# A minibinder against a Marinomonas hydrolase-like protein

The target was the KANL3/Tex30 alpha/beta hydrolase-like domain-containing protein from Marinomonas.

Target sequence: MTLPFYVAHGAGAGHLSDFLIQLKQSLQNASSTKVTPVTFDYMTQQEATGKRRPPTQFKRLVVEYEHCLLNETACVVAGKSMGGRVATQLSKLDQVKAIVCYGFPFYPPRKPEKHRLSFLENLEKPCLIIQGTRDPLGNLDWVSQQKLPQNVEIHWVNGADHDFKVLKKYNKDQAEVIEEIAQVTSEWLQKKLILSPS

Starting minibinder, 86 residues: MKLTLKEVREYADLLRQMVREGSSPGLILEVLSDMNDEMVDDLRKESQEPLIDMVDAYRDPAKEGEAYAAVYRFADVLRDYIERNQ

A model of the two together, with the target as the first chain:
Amino acid sequence: MTLPFYVAHGAGAGHLSDFLIQLKQSLQNASSTKVTPVTFDYMTQQEATGKRRPPTQFKRLVVEYEHCLLNETACVVAGKSMGGRVATQLSKLDQVKAIVCYGFPFYPPRKPEKHRLSFLENLEKPCLIIQGTRDPLGNLDWVSQQKLPQNVEIHWVNGADHDFKVLKKYNKDQAEVIEEIAQVTSEWLQKKLILSPS
Amino acid sequence: MKLTLKEVREYADLLRQMVREGSSPGLILEVLSDMNDEMVDDLRKESQEPLIDMVDAYRDPAKEGEAYAAVYRFADVLRDYIERNQ
Repeated sequence: MTLPFYVAHGAGAGHLSDFLIQLKQSLQNASSTKVTPVTFDYMTQQEATGKRRPPTQFKRLVVEYEHCLLNETACVVAGKSMGGRVATQLSKLDQVKAIVCYGFPFYPPRKPEKHRLSFLENLEKPCLIIQGTRDPLGNLDWVSQQKLPQNVEIHWVNGADHDFKVLKKYNKDQAEVIEEIAQVTSEWLQKKLILSPS
Repeated sequence: MKLTLKEVREYADLLRQMVREGSSPGLILEVLSDMNDEMVDDLRKESQEPLIDMVDAYRDPAKEGEAYAAVYRFADVLRDYIERNQ
């Protein structure tokens, strides 16, 4: 038995993106988990009109994600990039049992002094961050020098960028990387959310 | 928290550099999302068209000059707003 798994999208593309389509399929294949996409209102407007929209203010995104969980008694919240940052703010909800971030945006590009470590500091639930070593929003070199809370774990994807694309020399396409991160997610959740036989 | 004129210039310089380097639209929108948290609703409304123009032009190699110009227009909207409200 696995908990409902919610995944929010990043700033630039919703659940029609190749990454999130493949991630959902790979997560469901790796476990019997139902994966529910979280689409923010601004992205619904973008998809309906064909015109890009900037994300709404962060506090409103948090409220929108919260509303998706109102009828849940236990679930996992996750997201890509911006969506993962939003998910971290749901840790105080009783129904949230774990948090998974795919490409956490530790800082705006080239501005590590504006880091977002505070989003991780008071999490009341286990958090897994899956991060590419070459992610310009948080690379291996910078992140490894930081003190992260004990309940935050990082899985590094060697050679991957913010979209989990790897350099040619790794002889691995994005689909293979997505299968890897889905398997890592499933195994981590089983370890952290040990459930009694039901 | 509100953007200062110095911060607007810093964001504008960053955006220009990201366009020049060919950063993905997703990364650019992460920067703009960060700025939106520091902006008030009236400023967000005024900046909407330059932002849309920038993101649409950026993805099209035939519109590289337009993407760069759109970044300047976006930065100008931000600067003008801040000056009016100081």

The site consisted mostly of loops rich in proline and basic residues. Binder helix 1 lay along target Pro109, Arg110, Lys111 and Lys114. Helix 2 crossed target Leu137, Ser81, Arg116 and Phe58, while helix 3 and the following loop approached target Arg52. All structures and binding outcomes were computed predictions, unconfirmed by measurement.

## 1. Glu10Met

Glu10Met, in helix 1, left predicted affinity about the same as in the starting design. A salt bridge with target Lys111 gave way to methionine packing against that lysine, and binder Leu14 lost touch with target Arg110. The charge pair appeared replaceable, and the starting design remained the running best.

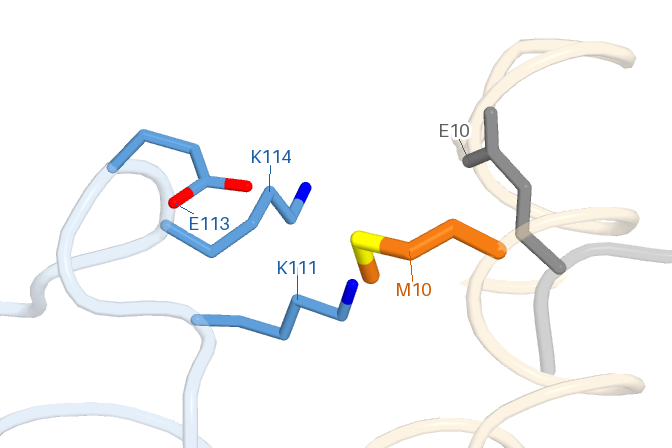
Glu10Met is shown with target Lys111, Glu113 and Lys114, with the old side chain gray, the new one orange and target residues blue. Only one of the repeated predictions is pictured each time, with dashes for its possible hydrogen bonds; a bond that most other predictions lack is treated as absent in the text.

## 2. Asp34Asn

Asp34Asn, in helix 2, made no appreciable difference to predicted binding and was not kept. Aspartate had formed a salt bridge with target Arg116, which a neutral amide cannot do. The mutant's placement was uncertain, so its contacts could not explain the tolerance.

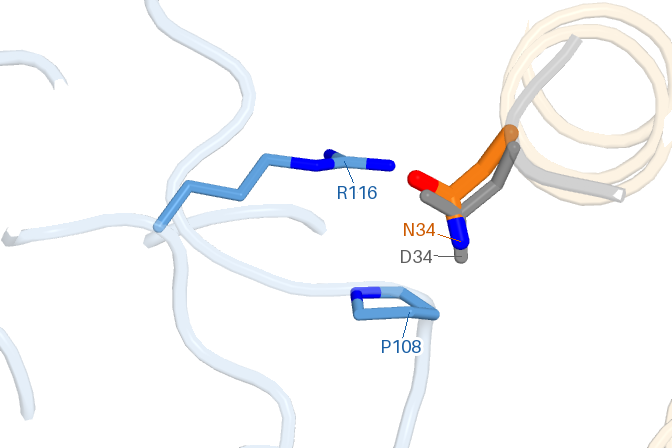
Asp34Asn is shown beside target Pro108 and Arg116.

## 3. Arg59Lys

Arg59Lys, in the loop after helix 3, was predicted to weaken binding and was dropped. The binder's arginine had rested against target Arg52 despite their like charges. Flat guanidinium groups can stack, and lysine may have lacked that option, although the mutant could not be positioned reliably.

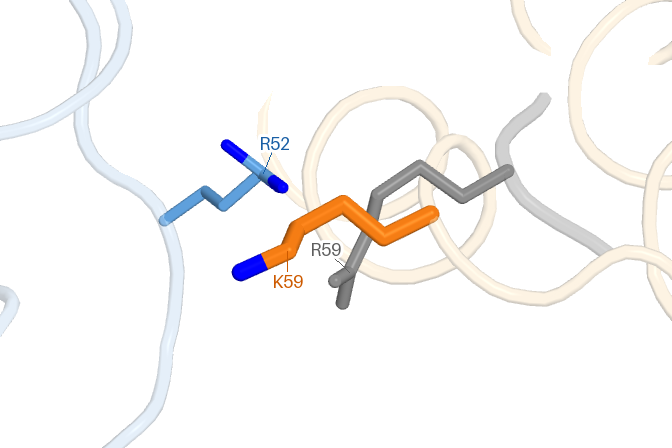
Arg59Lys is shown near target Arg52, with the mutant laid onto the earlier design's pose.

## 4. Glu30Trp

With Glu30Trp, in helix 2, predicted affinity was essentially unchanged. Glutamate had touched target Ala11 and hydrogen-bonded to target Ser81 and the Met82 backbone. Tryptophan instead lay against target Pro105 and Leu137, while binder Leu14 and Glu38 lost their links to target Arg110 and Lys114, respectively. New nonpolar contact may have offset those losses. The running best kept glutamate.

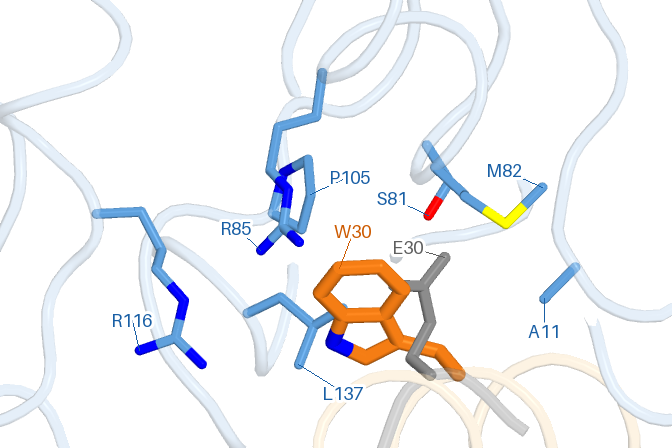
Glu30Trp is shown among target Ala11, Ser81, Met82, Pro105 and Leu137.

## 5. Met18Tyr

Met18Tyr, in helix 1, decreased predicted affinity and was discarded. Methionine had packed against target Pro109, and no dependable arrangement emerged for tyrosine. A rigid aromatic ring may have fitted this loop less readily than a flexible nonpolar chain.

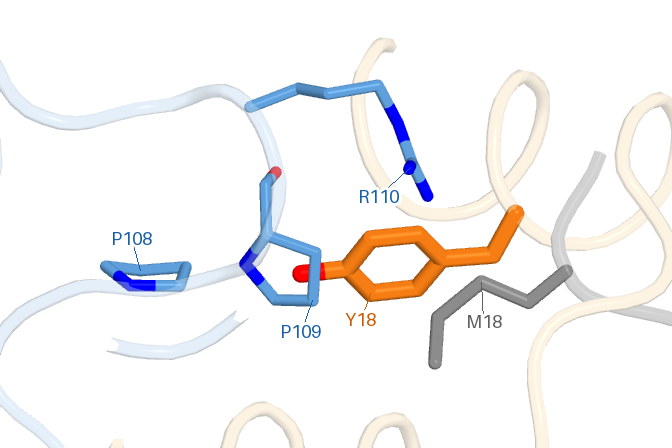
Met18Tyr is shown with target Pro108, Pro109 and Arg110.

## 6. Glu30Leu

Glu30Leu was predicted to destabilize the complex and was not retained. Leucine could not reproduce glutamate's hydrogen bonds to target Ser81 and Met82, and its own contacts were unresolved. Since tryptophan had given up the same bonds without penalty, leucine perhaps lacked the reach to make compensating contacts.

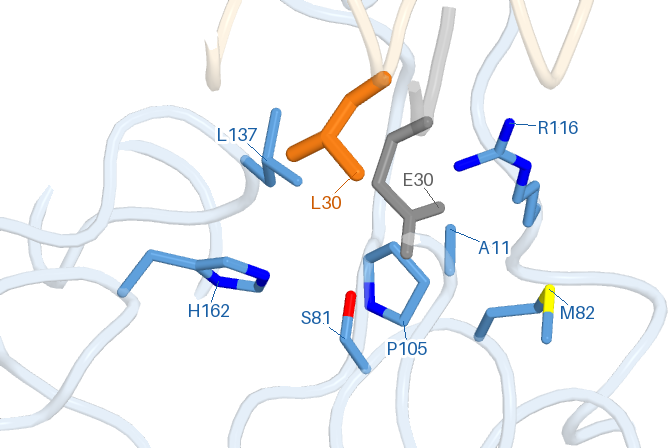
Glu30Leu is shown among target Ala11, Ser81, Met82, Leu137 and His162.

## 7. Val31Leu

Val31Leu, in helix 2, greatly increased predicted affinity, and this mutant became the running best. Both side chains met target Pro109, but the longer leucine plausibly fitted its ring better.

Elsewhere, binder Ser23 gained a hydrogen bond to target Arg110, and binder Leu51 and Ile52 settled against target Pro55 and Arg52, respectively. Binder Gln17 lost its hydrogen bond to target Arg110, and binder Glu30 parted from target Met82. Some of the benefit may therefore have come from a shift across the whole interface.

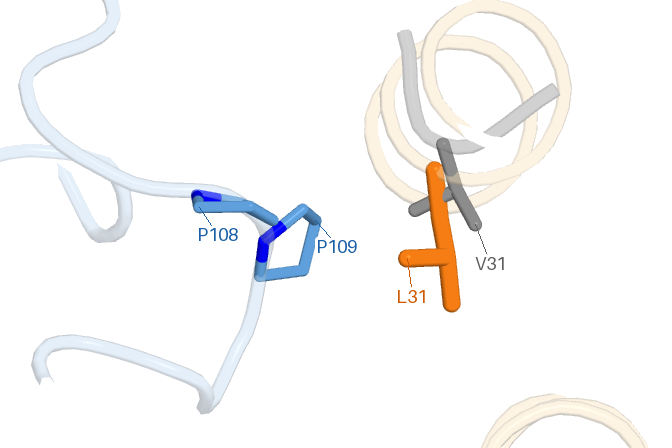
Val31Leu is shown beside target Pro108 and Pro109.

## 8. Gln48Phe/Glu49Trp

Gln48Phe/Glu49Trp, in helix 3, was predicted to weaken binding severely and was set aside. Binder Gln48 had leaned on target Pro54, while binder Glu49 only grazed target Arg52. The large aromatics may have crowded that loop, but the mutant's binding geometry was uncertain and neither change was tested alone.

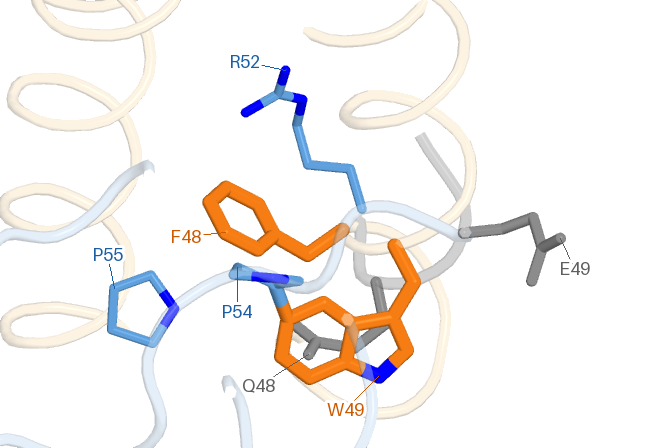
Gln48Phe/Glu49Trp is shown with target Arg52, Pro54 and Pro55.

## 9. Met54Phe/Val55Met

Met54Phe/Val55Met, also in helix 3, was predicted to stabilize the complex, and both changes joined Leu31 in the running best. Binder position 54 had no persistent target contact before or after. Binder Val55 had touched target Pro55, whereas methionine extended along target Arg52, Arg53 and Pro54, with a backbone hydrogen bond to Arg52.

Binder Leu51 also reached target Pro54, although some contacts disappeared, including the salt bridge from binder Asp34 to target Arg85. Methionine's broader contact offered the likelier explanation, but the pairing left the credit unassigned.

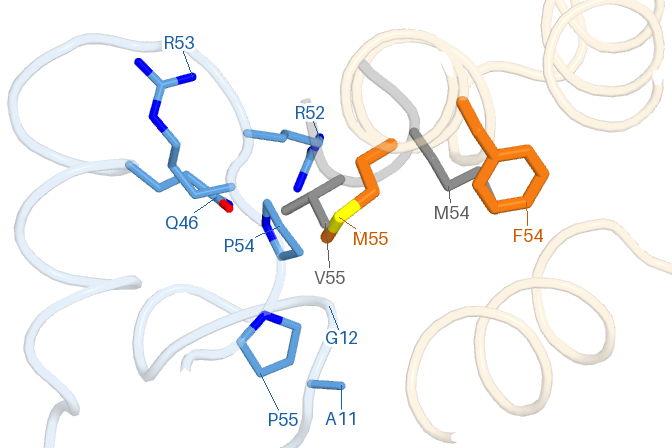
Met54Phe/Val55Met is shown with target residues including Arg52, Arg53, Pro54 and Pro55.

## 10. Glu21Asp

Glu21Asp, in helix 1, was predicted to strengthen binding and was carried forward. Aspartate preserved the salt bridge with target Arg110 and added packing against it, and binder Met18 now touched that arginine too. Shortening the acid by one methylene may have drawn the arginine closer to the helix.

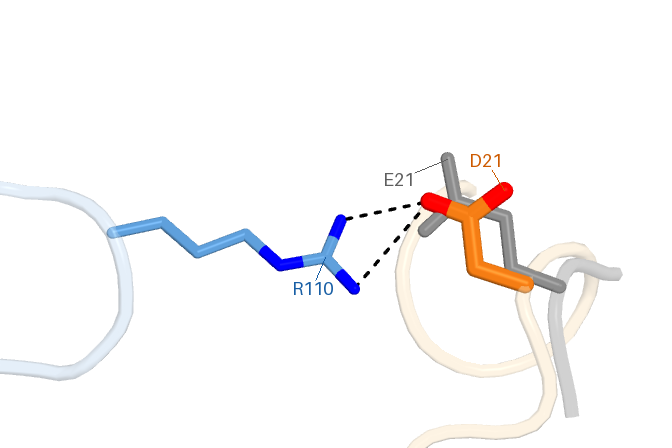
Glu21Asp is shown beside target Arg110.

## 11. Met18Tyr/Arg44Leu

With Met18Tyr/Arg44Leu, predicted affinity decreased sharply, and the running best stood. Binder Met18 had covered target Pro109 and Arg110, and binder Arg44, in helix 3, had hydrogen-bonded to target Gln57. Neither replacement could be placed with confidence. Tyrosine had already been unfavorable alone, and a leucine side chain cannot hydrogen-bond, but their shares of this loss remained unknown.

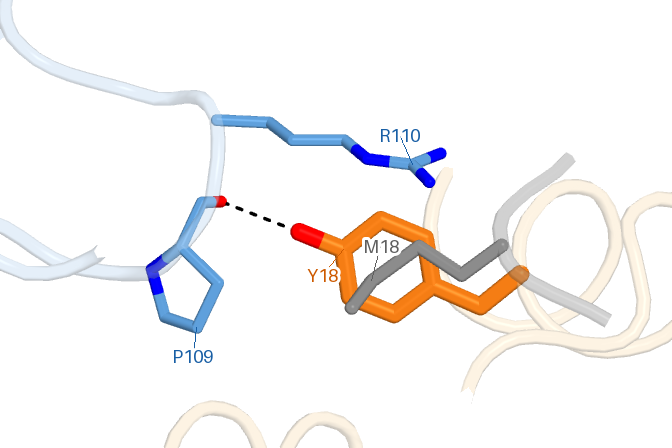
The Met18Tyr change is shown with target Pro109 and Arg110.

## 12. Asn36Val

Asn36Val, in helix 2, was predicted to destabilize the complex markedly and was rejected. Asparagine had only brushed target Pro54, Pro55 and Gln57, and valine was similarly peripheral. Binder Glu7 lost its salt bridge with target Lys114, and binder Arg44 its hydrogen bond to target Gln57. However, binder Tyr11 and Glu30 gained hydrogen bonds to target Lys114 and Ser81, respectively. This mixed exchange did not explain so large a loss.

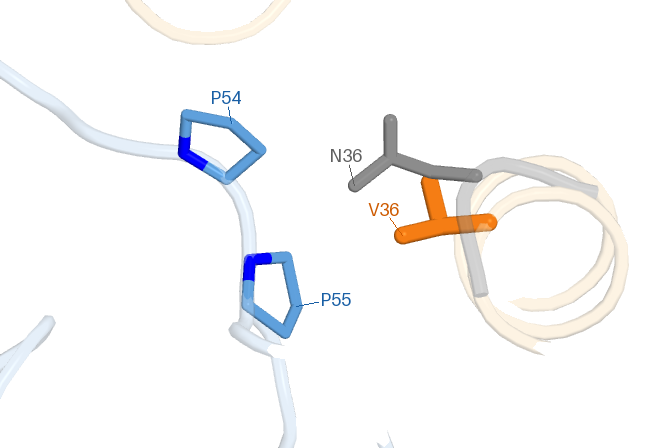
Asn36Val is shown near target Pro54 and Pro55.

## 13. Asp21Glu/Leu31Val

Asp21Glu/Leu31Val restored two starting residues and decreased predicted affinity, so it was not adopted. Glutamate kept the salt bridge with target Arg110, and valine still met target Pro109, but neither binder position 21 nor Met18 packed against the arginine any longer. The direction agreed with the earlier single changes, suggesting that close fit mattered even when the partners stayed the same.

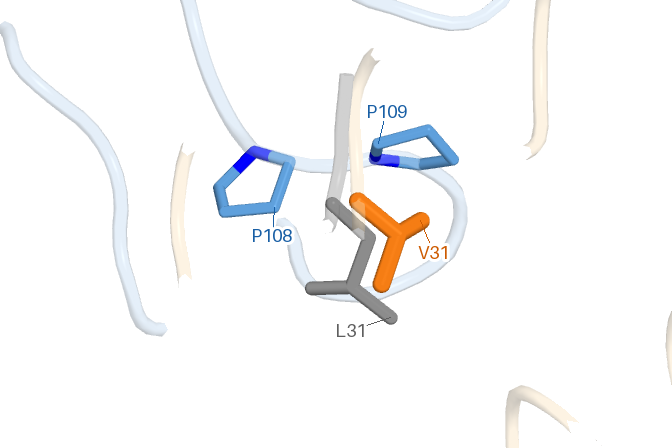
The Leu31Val change is shown with target Pro108 and Pro109.

## 14. Leu31Val/Met55Val

Leu31Val/Met55Val was predicted to weaken binding greatly, leaving the running best in place. Binder Val31 still touched target Pro109, but binder Met18 separated from target Arg110. Binder Val55 retained target Arg52 and Pro54 while losing Arg53 and the backbone hydrogen bond. The steeper fall than in mutant 13 was consistent with a role for binder Met55, without isolating it.

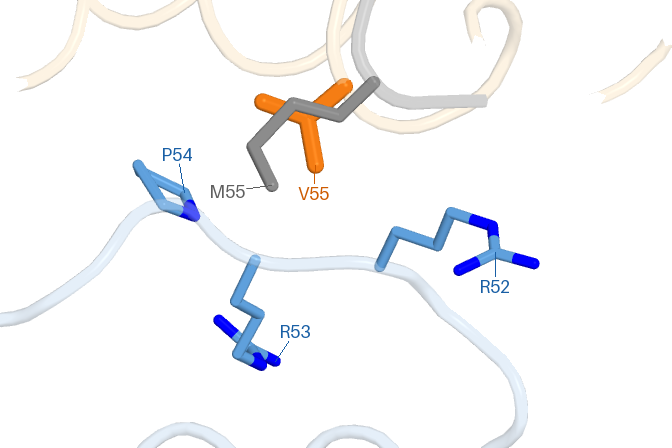
The Met55Val change is shown with target Arg52, Arg53 and Pro54.

## 15. Met18Gln

Met18Gln caused a large decrease in predicted affinity and was not kept. Methionine had lain against target Pro109 and Arg110, whereas the glutamine mutant yielded no trustworthy placement. Glutamine is similar in length but polar. Taken with tyrosine, it suggested that this position needed both a slender shape and a nonpolar surface.

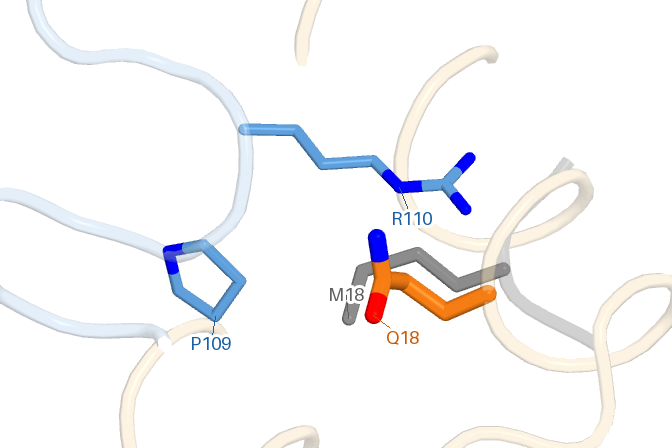
Met18Gln is shown beside target Pro109 and Arg110.

## The final design and the target's preferences

The overall best was mutant 10, carrying Glu21Asp/Val31Leu/Met54Phe/Val55Met. Its predicted affinity was far higher than the starting design's, and its interface was modelled with confidence.

Final sequence: MKLTLKEVREYADLLRQMVRDGSSPGLILELLSDMNDEMVDDLRKESQEPLIDFMDAYRDPAKEGEAYAAVYRFADVLRDYIERNQ

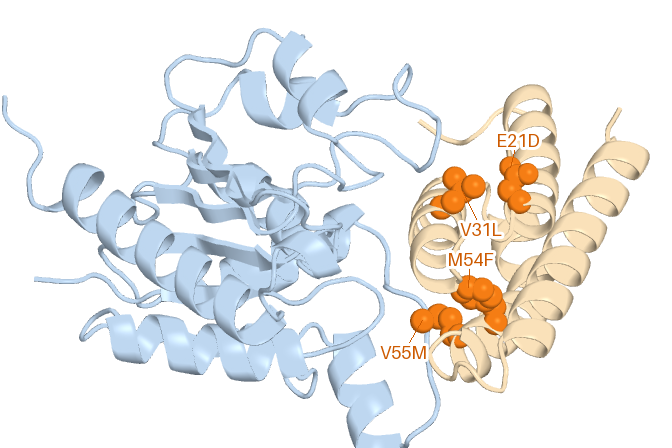
The final complex is shown with the target pale blue, the binder pale orange and side chains that differ from the start as orange spheres.

Around target Pro109 and Arg110, the predictions favored nonaromatic, nonpolar side chains next to a short acid: binder Leu31, Met18 and Asp21. Along target Arg52 to Pro54, they favored a long, flexible methionine at binder position 55, introduced together with Phe54. Polar contacts completed the modelled interface, linking binder Glu7 to target Lys114, binder Asp34 to target Arg85 and Arg116, and binder Arg44 to target Gln57.

Not every acid appeared essential, since the starting binder tolerated methionine at 10, tryptophan at 30 and asparagine at 34. The predictions disfavored tyrosine or glutamine at binder position 18, leucine at 30, valine at 31 or 36, lysine at 59, and paired aromatics at 48 and 49. Overall, they favored a close, flexible fit against the target's proline and arginine loops over simply adding bulk or hydrophobicity.